The starting design, an 89-residue minibinder, lays its second helix across the strands of a DUF4252 domain-containing protein from Sebaldella, while its fourth strand runs beside a target loop.

Target: MKKILLVFLFMSLAAFSRGTFTDLKWGDNPDAVVGVLGKADEIDGNEMVYNQLKFLDITFDKLFLGFSGNKLVYWGGVSNVNLEEFKGLAYYFRDKYTANFDTVESDSLIVFKSVSKNNTVLFMIDKSTVNNDSFNIVISDMTEDGMKFIDSVAKSRGQ

Starting binder: KFTLEEIKEKMKDEEYELVEESEEGDIVILTFIFKPGGVLDPDLSITVYYNKKTREIKTNIYLNPDLSKEKKSEYYREIVKAVAVLSRN

The two are predicted to dock like this:
Amino acid sequence: MKKILLVFLFMSLAAFSRGTFTDLKWGDNPDAVVGVLGKADEIDGNEMVYNQLKFLDITFDKLFLGFSGNKLVYWGGVSNVNLEEFKGLAYYFRDKYTANFDTVESDSLIVFKSVSKNNTVLFMIDKSTVNNDSFNIVISDMTEDGMKFIDSVAKSRGQ
Amino acid sequence: KFTLEEIKEKMKDEEYELVEESEEGDIVILTFIFKPGGVLDPDLSITVYYNKKTREIKTNIYLNPDLSKEKKSEYYREIVKAVAVLSRN
């Protein structure tokens, strides 16, 4: 009895200490997201926008979450990070999706893309912001339904 | 794999305007300029290289490096959407 109670308490404390960002799931409704992240700073169509939000051990200058049919289907964010933070994010997504990133360099951005069975993950580095200590990144993670919804949202905005 | 016409339609849906189309061998080169609210904005452009035989695409993204942090943040969001749509090719 006592050993079972101690194990249960220990497991509960461990779960609490892992942070709130692990509670977001694909398909969560806006109320569930508010329960994890708090009230959005802005509602922009079918997107909830947060400023200066901690997520994935990074402070995002802007984080946007997109909903289709009341279900979370994509998110993205902008942050200024150092190389260690960038590596940490890359390892997180590699482990989460067994992601293998293709790299494409363009005039202004370096794009790291991984397309898996269920998700597309994008990292983008803004080359103009690179210095010795930091650079701007853009991160996005989206489901197949999120990809389809982006086209639908554009149409409804008067395309 | 997208057809050439599907690529043009998708970029138009993302509020880009095709301003130049050329062809070199098997590669069609499409130059798009961002056109938010119907107004051309040359601070953001995307060039698509479409292989007619394989239907594979490559992209080149231009974003004016002199934009403010706030303006860049707005355009990063739009770039994510365009890249995501094209990545499903």

The binder's Asn60, Ile61 and Leu63 hydrogen-bond to that loop, Ser106 to Ser108. Its helix presents Tyr76, Ile79, Val80, Val83 and Ala84, flanked by salt bridges. Every structure and outcome here comes from computation, with no laboratory measurement behind it. Each variant mutates the incumbent, the best binder so far, and mutations carry forward only where stated.

Problem: What do Lys81 to Arg and Val85 to Leu do in the second helix?

Solution: They are predicted to be harmless, without improving on the start. Arg81 still rests on target Ile150 near the similarly charged Arg157, but lacks lysine's salt bridge to target Glu47. Position 85 stays peripheral.

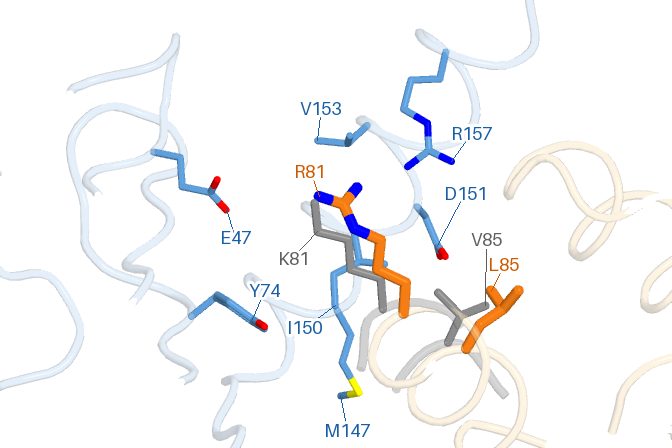
Lys81 to Arg and Val85 to Leu near target Glu47, Ile150 and Arg157, with old side chains gray, new ones orange and target residues blue. Each close-up shows one of several predicted models, with close polar atoms joined by dashes; a bond that most other predictions lack is treated as absent in the text.

Problem: How does the loop mutation Glu15 to Leu fare?

Solution: Predicted binding is essentially unchanged. Leucine leans on target Arg157, where glutamate had no lasting partner, but that contact apparently adds little.

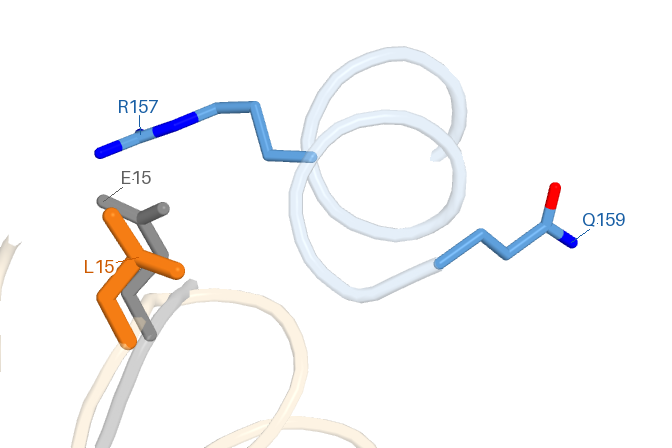
Glu15 to Leu beside target Arg157 and Gln159.

Problem: What if Glu15 to Leu comes with Ser73 to Ile and Arg77 to Lys?

Solution: This variant is predicted to bind more tightly and becomes the incumbent. Ile73 packs against target Lys62 and Val78, which serine only grazed. Lys77 keeps arginine's contacts with target Glu47 and Phe64 but drops the bridge to Asp44. Isoleucine's larger nonpolar surface may explain the gain, though no variant isolates it.

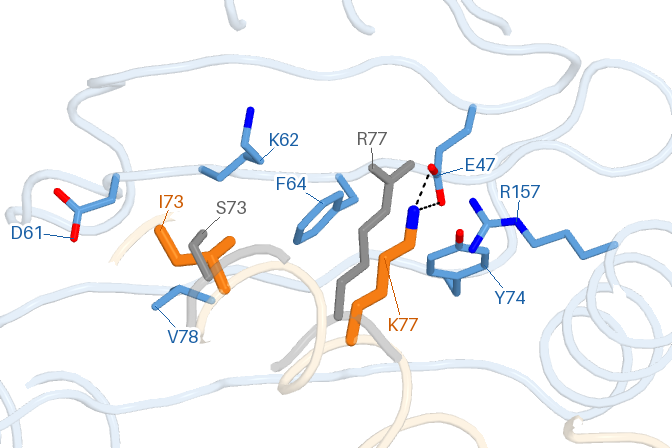
Ser73 to Ile and Arg77 to Lys among target Glu47, Lys62, Phe64 and Val78.

Problem: What follows from Ile73 to Met, Lys77 to Met and Ala84 to Ile?

Solution: Together they are predicted to weaken binding. Met73 shifts from target Lys62 to Asp61, Met77 forfeits the bridge to target Glu47, and Ile84 additionally reaches target Leu122 and Ile150. Lost charge pairing or crowding could outweigh the added packing.

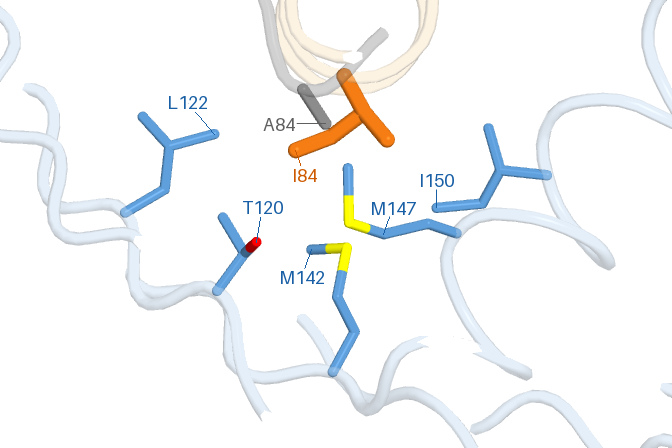
Ala84 to Ile amid target Leu122, Met142, Met147 and Ile150.

Problem: How do Glu14 to Asp, Asn60 to Lys and Tyr76 to Phe affect the design?

Solution: It is predicted to bind far more weakly. Without a hydroxyl, Phe76 loses the hydrogen bonds to target Asp126 and Asn136, while Lys60 gives up those to target Asp107. Asp14 remains an acid near target Asp151. Either set of lost bonds could be responsible.

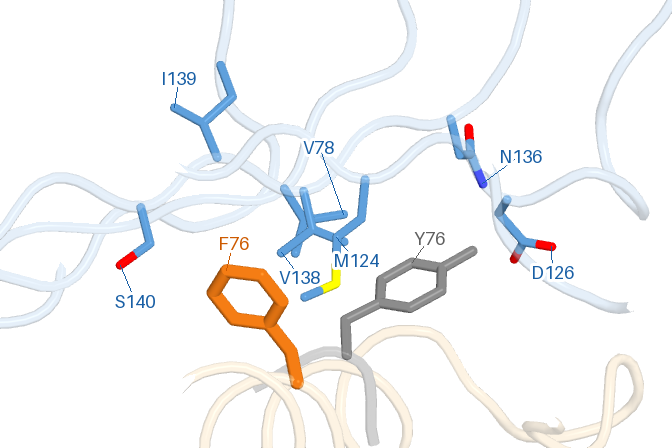
Tyr76 to Phe facing target Met124, Asp126, Asn136 and Val138.

Problem: What comes of Leu15 to Glu, Lys81 to Gln and Val85 to Thr?

Solution: The combination is predicted to be harmless, and the incumbent stays. Gln81 keeps touching target Ile150 and removes a positive charge near target Arg157, against which Glu15 no longer packs. Thr85 makes scant contact. These effects may be small or may cancel.

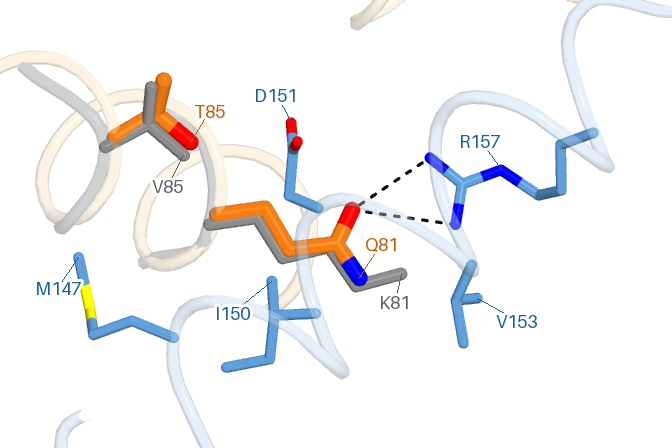
Lys81 to Gln and Val85 to Thr near target Met147, Ile150 and Arg157.

Problem: What about Leu15 to Tyr, Leu63 to Ile and Tyr76 to Arg?

Solution: These mutations are predicted to be very harmful. The binder cannot be placed reliably, so its new contacts are unknown. Replacing the ring and hydroxyl of Tyr76 with a flexible, charged chain is one plausible cause.

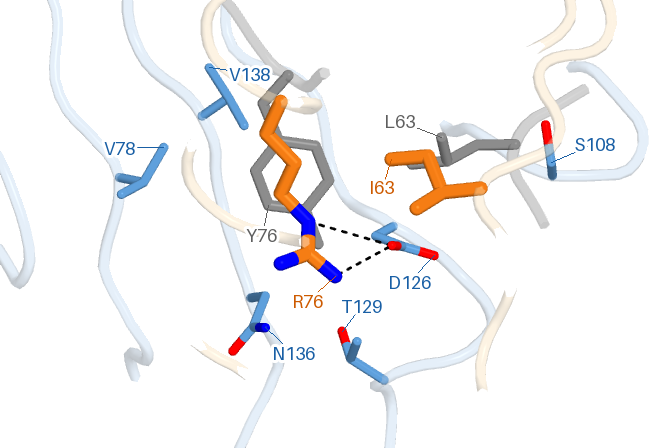
Tyr76 to Arg and Leu63 to Ile with target Ser108, Asp126 and Asn136.

Problem: What happens with Lys81 to Met and Arg88 to Met?

Solution: The pair is predicted to strengthen binding, and both are kept. Met81 lies against target Tyr74 and Ile150 without bringing a charge near Arg157. Met88 trades arginine's hydrogen bonds to target Ser116 and Thr120 for packing along the target helix at Met147, Lys148 and Asp151. Flexible nonpolar chains seem to suit this patch, though their separate contributions are unknown.

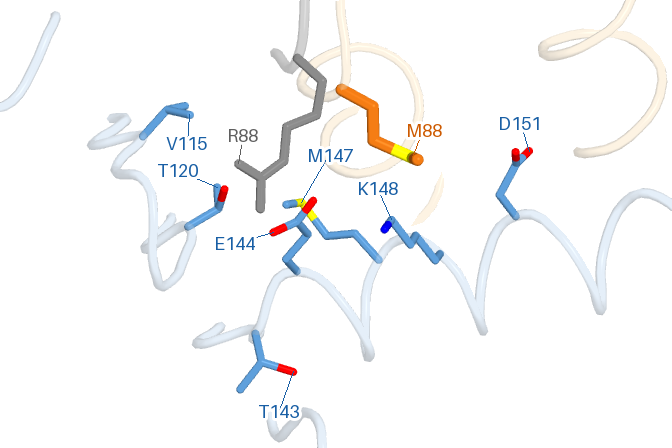
Arg88 to Met near target Thr120, Met147, Lys148 and Asp151.

Problem: How does Tyr76 to Trp fare alone?

Solution: It is predicted to weaken binding greatly. Tryptophan touches the same target residues but makes neither hydrogen bond to Asp126 or Asn136. This suggests that the site needs tyrosine's size and precisely placed hydroxyl.

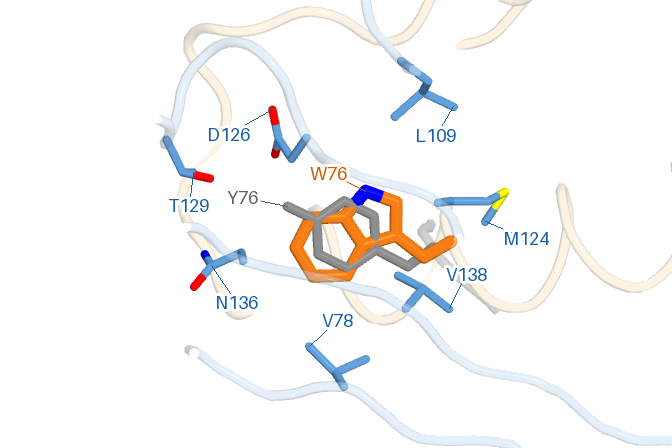
Tyr76 to Trp among target Val78, Asp126, Asn136 and Val138.

Problem: What is the effect of Leu15 to Tyr with Val85 to Asn?

Solution: The variant is predicted to bind much more weakly. Tyr15 meets target Arg157 as leucine did, while Asn85 loses most of valine's contact with target Asp151. Such modest changes do not explain so large a drop.

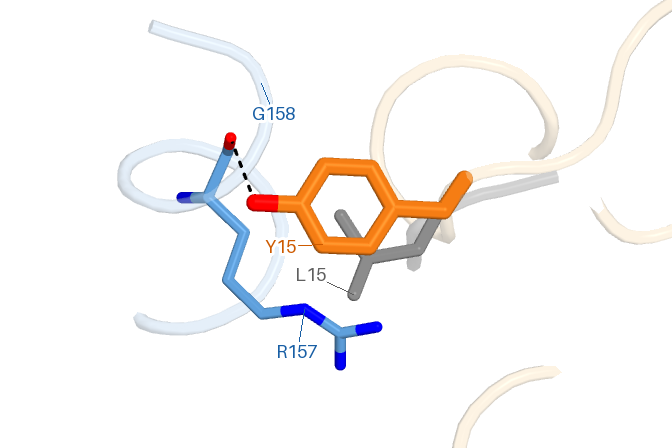
Leu15 to Tyr beside target Arg157 and Gly158.

Problem: What does Val80 to Trp do midway along the second helix?

Solution: It is predicted to be helpful and joins the incumbent. Valine only skimmed the target's strands. Tryptophan spreads over target Phe64, Tyr74, Trp75, Gly76, Val138 and Met142 and hydrogen-bonds to Ser140, apparently filling a largely nonpolar hollow.

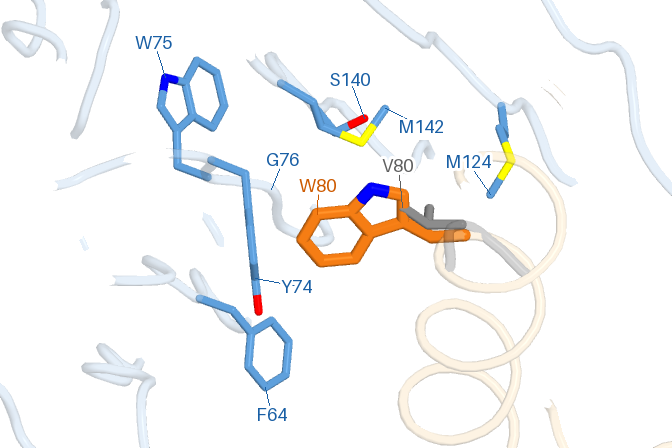
Val80 to Trp against target Phe64, Tyr74, Ser140 and Met142.

Problem: And what does Trp80 to Ile do?

Solution: This mutation is predicted to be harmful. Isoleucine still reaches target Phe64, Val138 and Ser140, but loses the hydrogen bond and the rest of the ring's footprint. Nonpolar character alone seems unable to match tryptophan here.

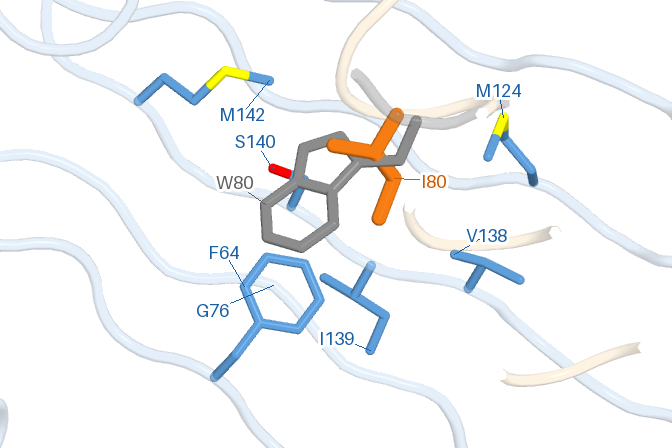
Trp80 to Ile against target Phe64, Val138 and Ser140.

Problem: How does the binder respond to Asp13 to Tyr and Ser87 to Asn?

Solution: It is predicted to bind more weakly. Tyr13 removes a negative charge near target Asp151 and adds contact with Gly158, while Asn87 preserves the hydrogen bond to target Lys113. The contacts leave the decline unexplained.

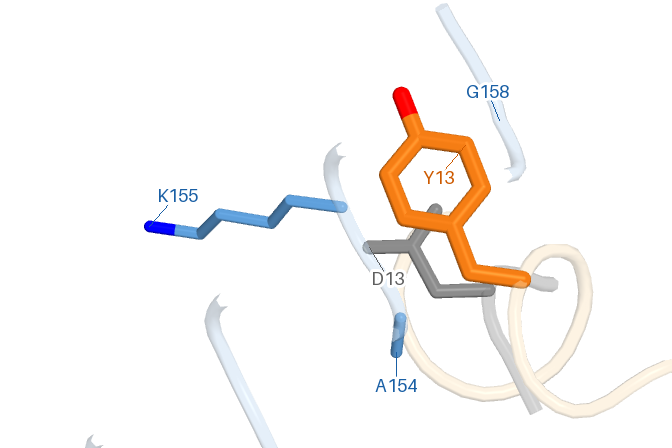
Asp13 to Tyr by target Ala154, Lys155 and Gly158.

Problem: What results from Pro65 to Tyr, Tyr76 to Met and Val85 to Tyr?

Solution: They are predicted to weaken binding sharply. Tyr65 settles on target Ser128 and Tyr85 stays on target Asp151, but Met76 lacks the hydrogen bonds to target Asp126 and Asn136. The binder strand's backbone bonds to the target loop also shift or disappear. Both disruptions may contribute.

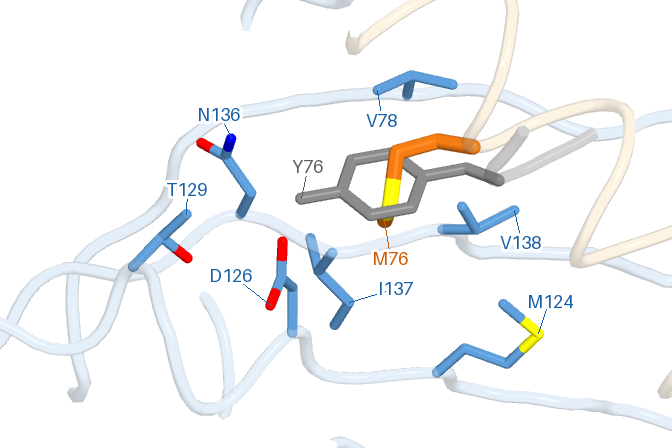
Tyr76 to Met among target Val78, Asp126, Asn136 and Val138.

Problem: Where do Asn60 to His and Met88 to Glu lead?

Solution: This pair is predicted to be very harmful. His60 loses asparagine's hydrogen bonds to target Asp107. Glu88 gains one to the backbone of target Lys148 but sets an acid beside target Asp151. The loosened loop contact, charge repulsion or both may be the cause.

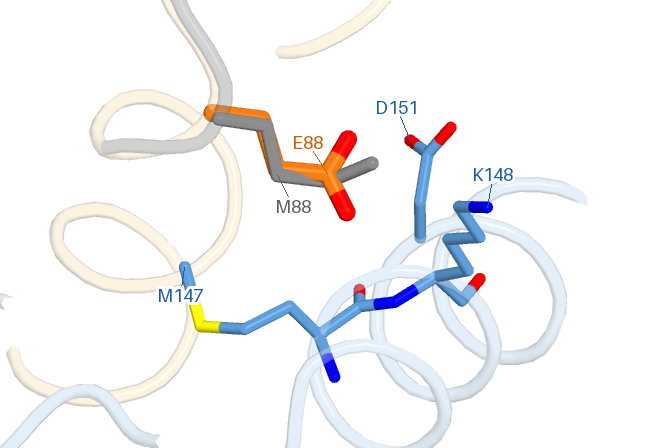
Met88 to Glu beside target Met147, Lys148 and Asp151.

The best design overall carries Glu15 to Leu, Ser73 to Ile, Arg77 to Lys, Val80 to Trp, Lys81 to Met and Arg88 to Met. It is predicted to bind far more tightly than the start, with a confidently modelled interface.

Final binder: KFTLEEIKEKMKDELYELVEESEEGDIVILTFIFKPGGVLDPDLSITVYYNKKTREIKTNIYLNPDLSKEKKIEYYKEIWMAVAVLSMN

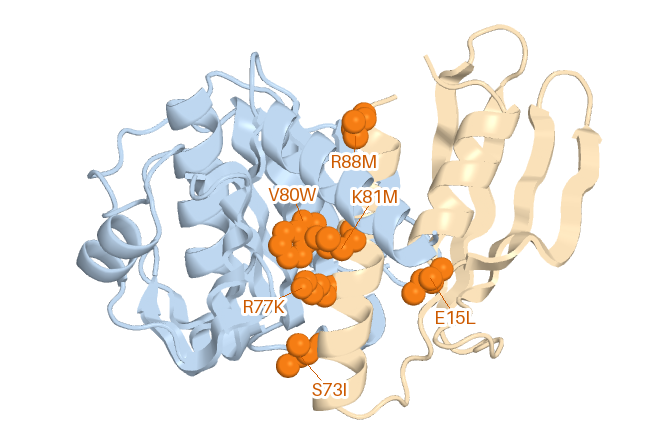
The final complex, with the target pale blue, the binder pale orange and side chains that differ from the start as orange spheres.

Against this target, the predictions favor a binder helix anchored by two aromatic residues that also make hydrogen bonds: Tyr76, facing target Asp126 and Asn136, and Trp80, covering the strands around target Ser140. Single mutations support both. On the less direct evidence of combined mutations, they favor binder Asn60 against the target loop, a branched nonpolar chain at 73, lysine at 77 for target Glu47, a small residue at 84, and methionines at 81 and 88. They argue against replacing binder Tyr76 or Asn60, shrinking Trp80, or placing an acid at 88, and extra packing is no dependable substitute for a well-placed hydrogen bond.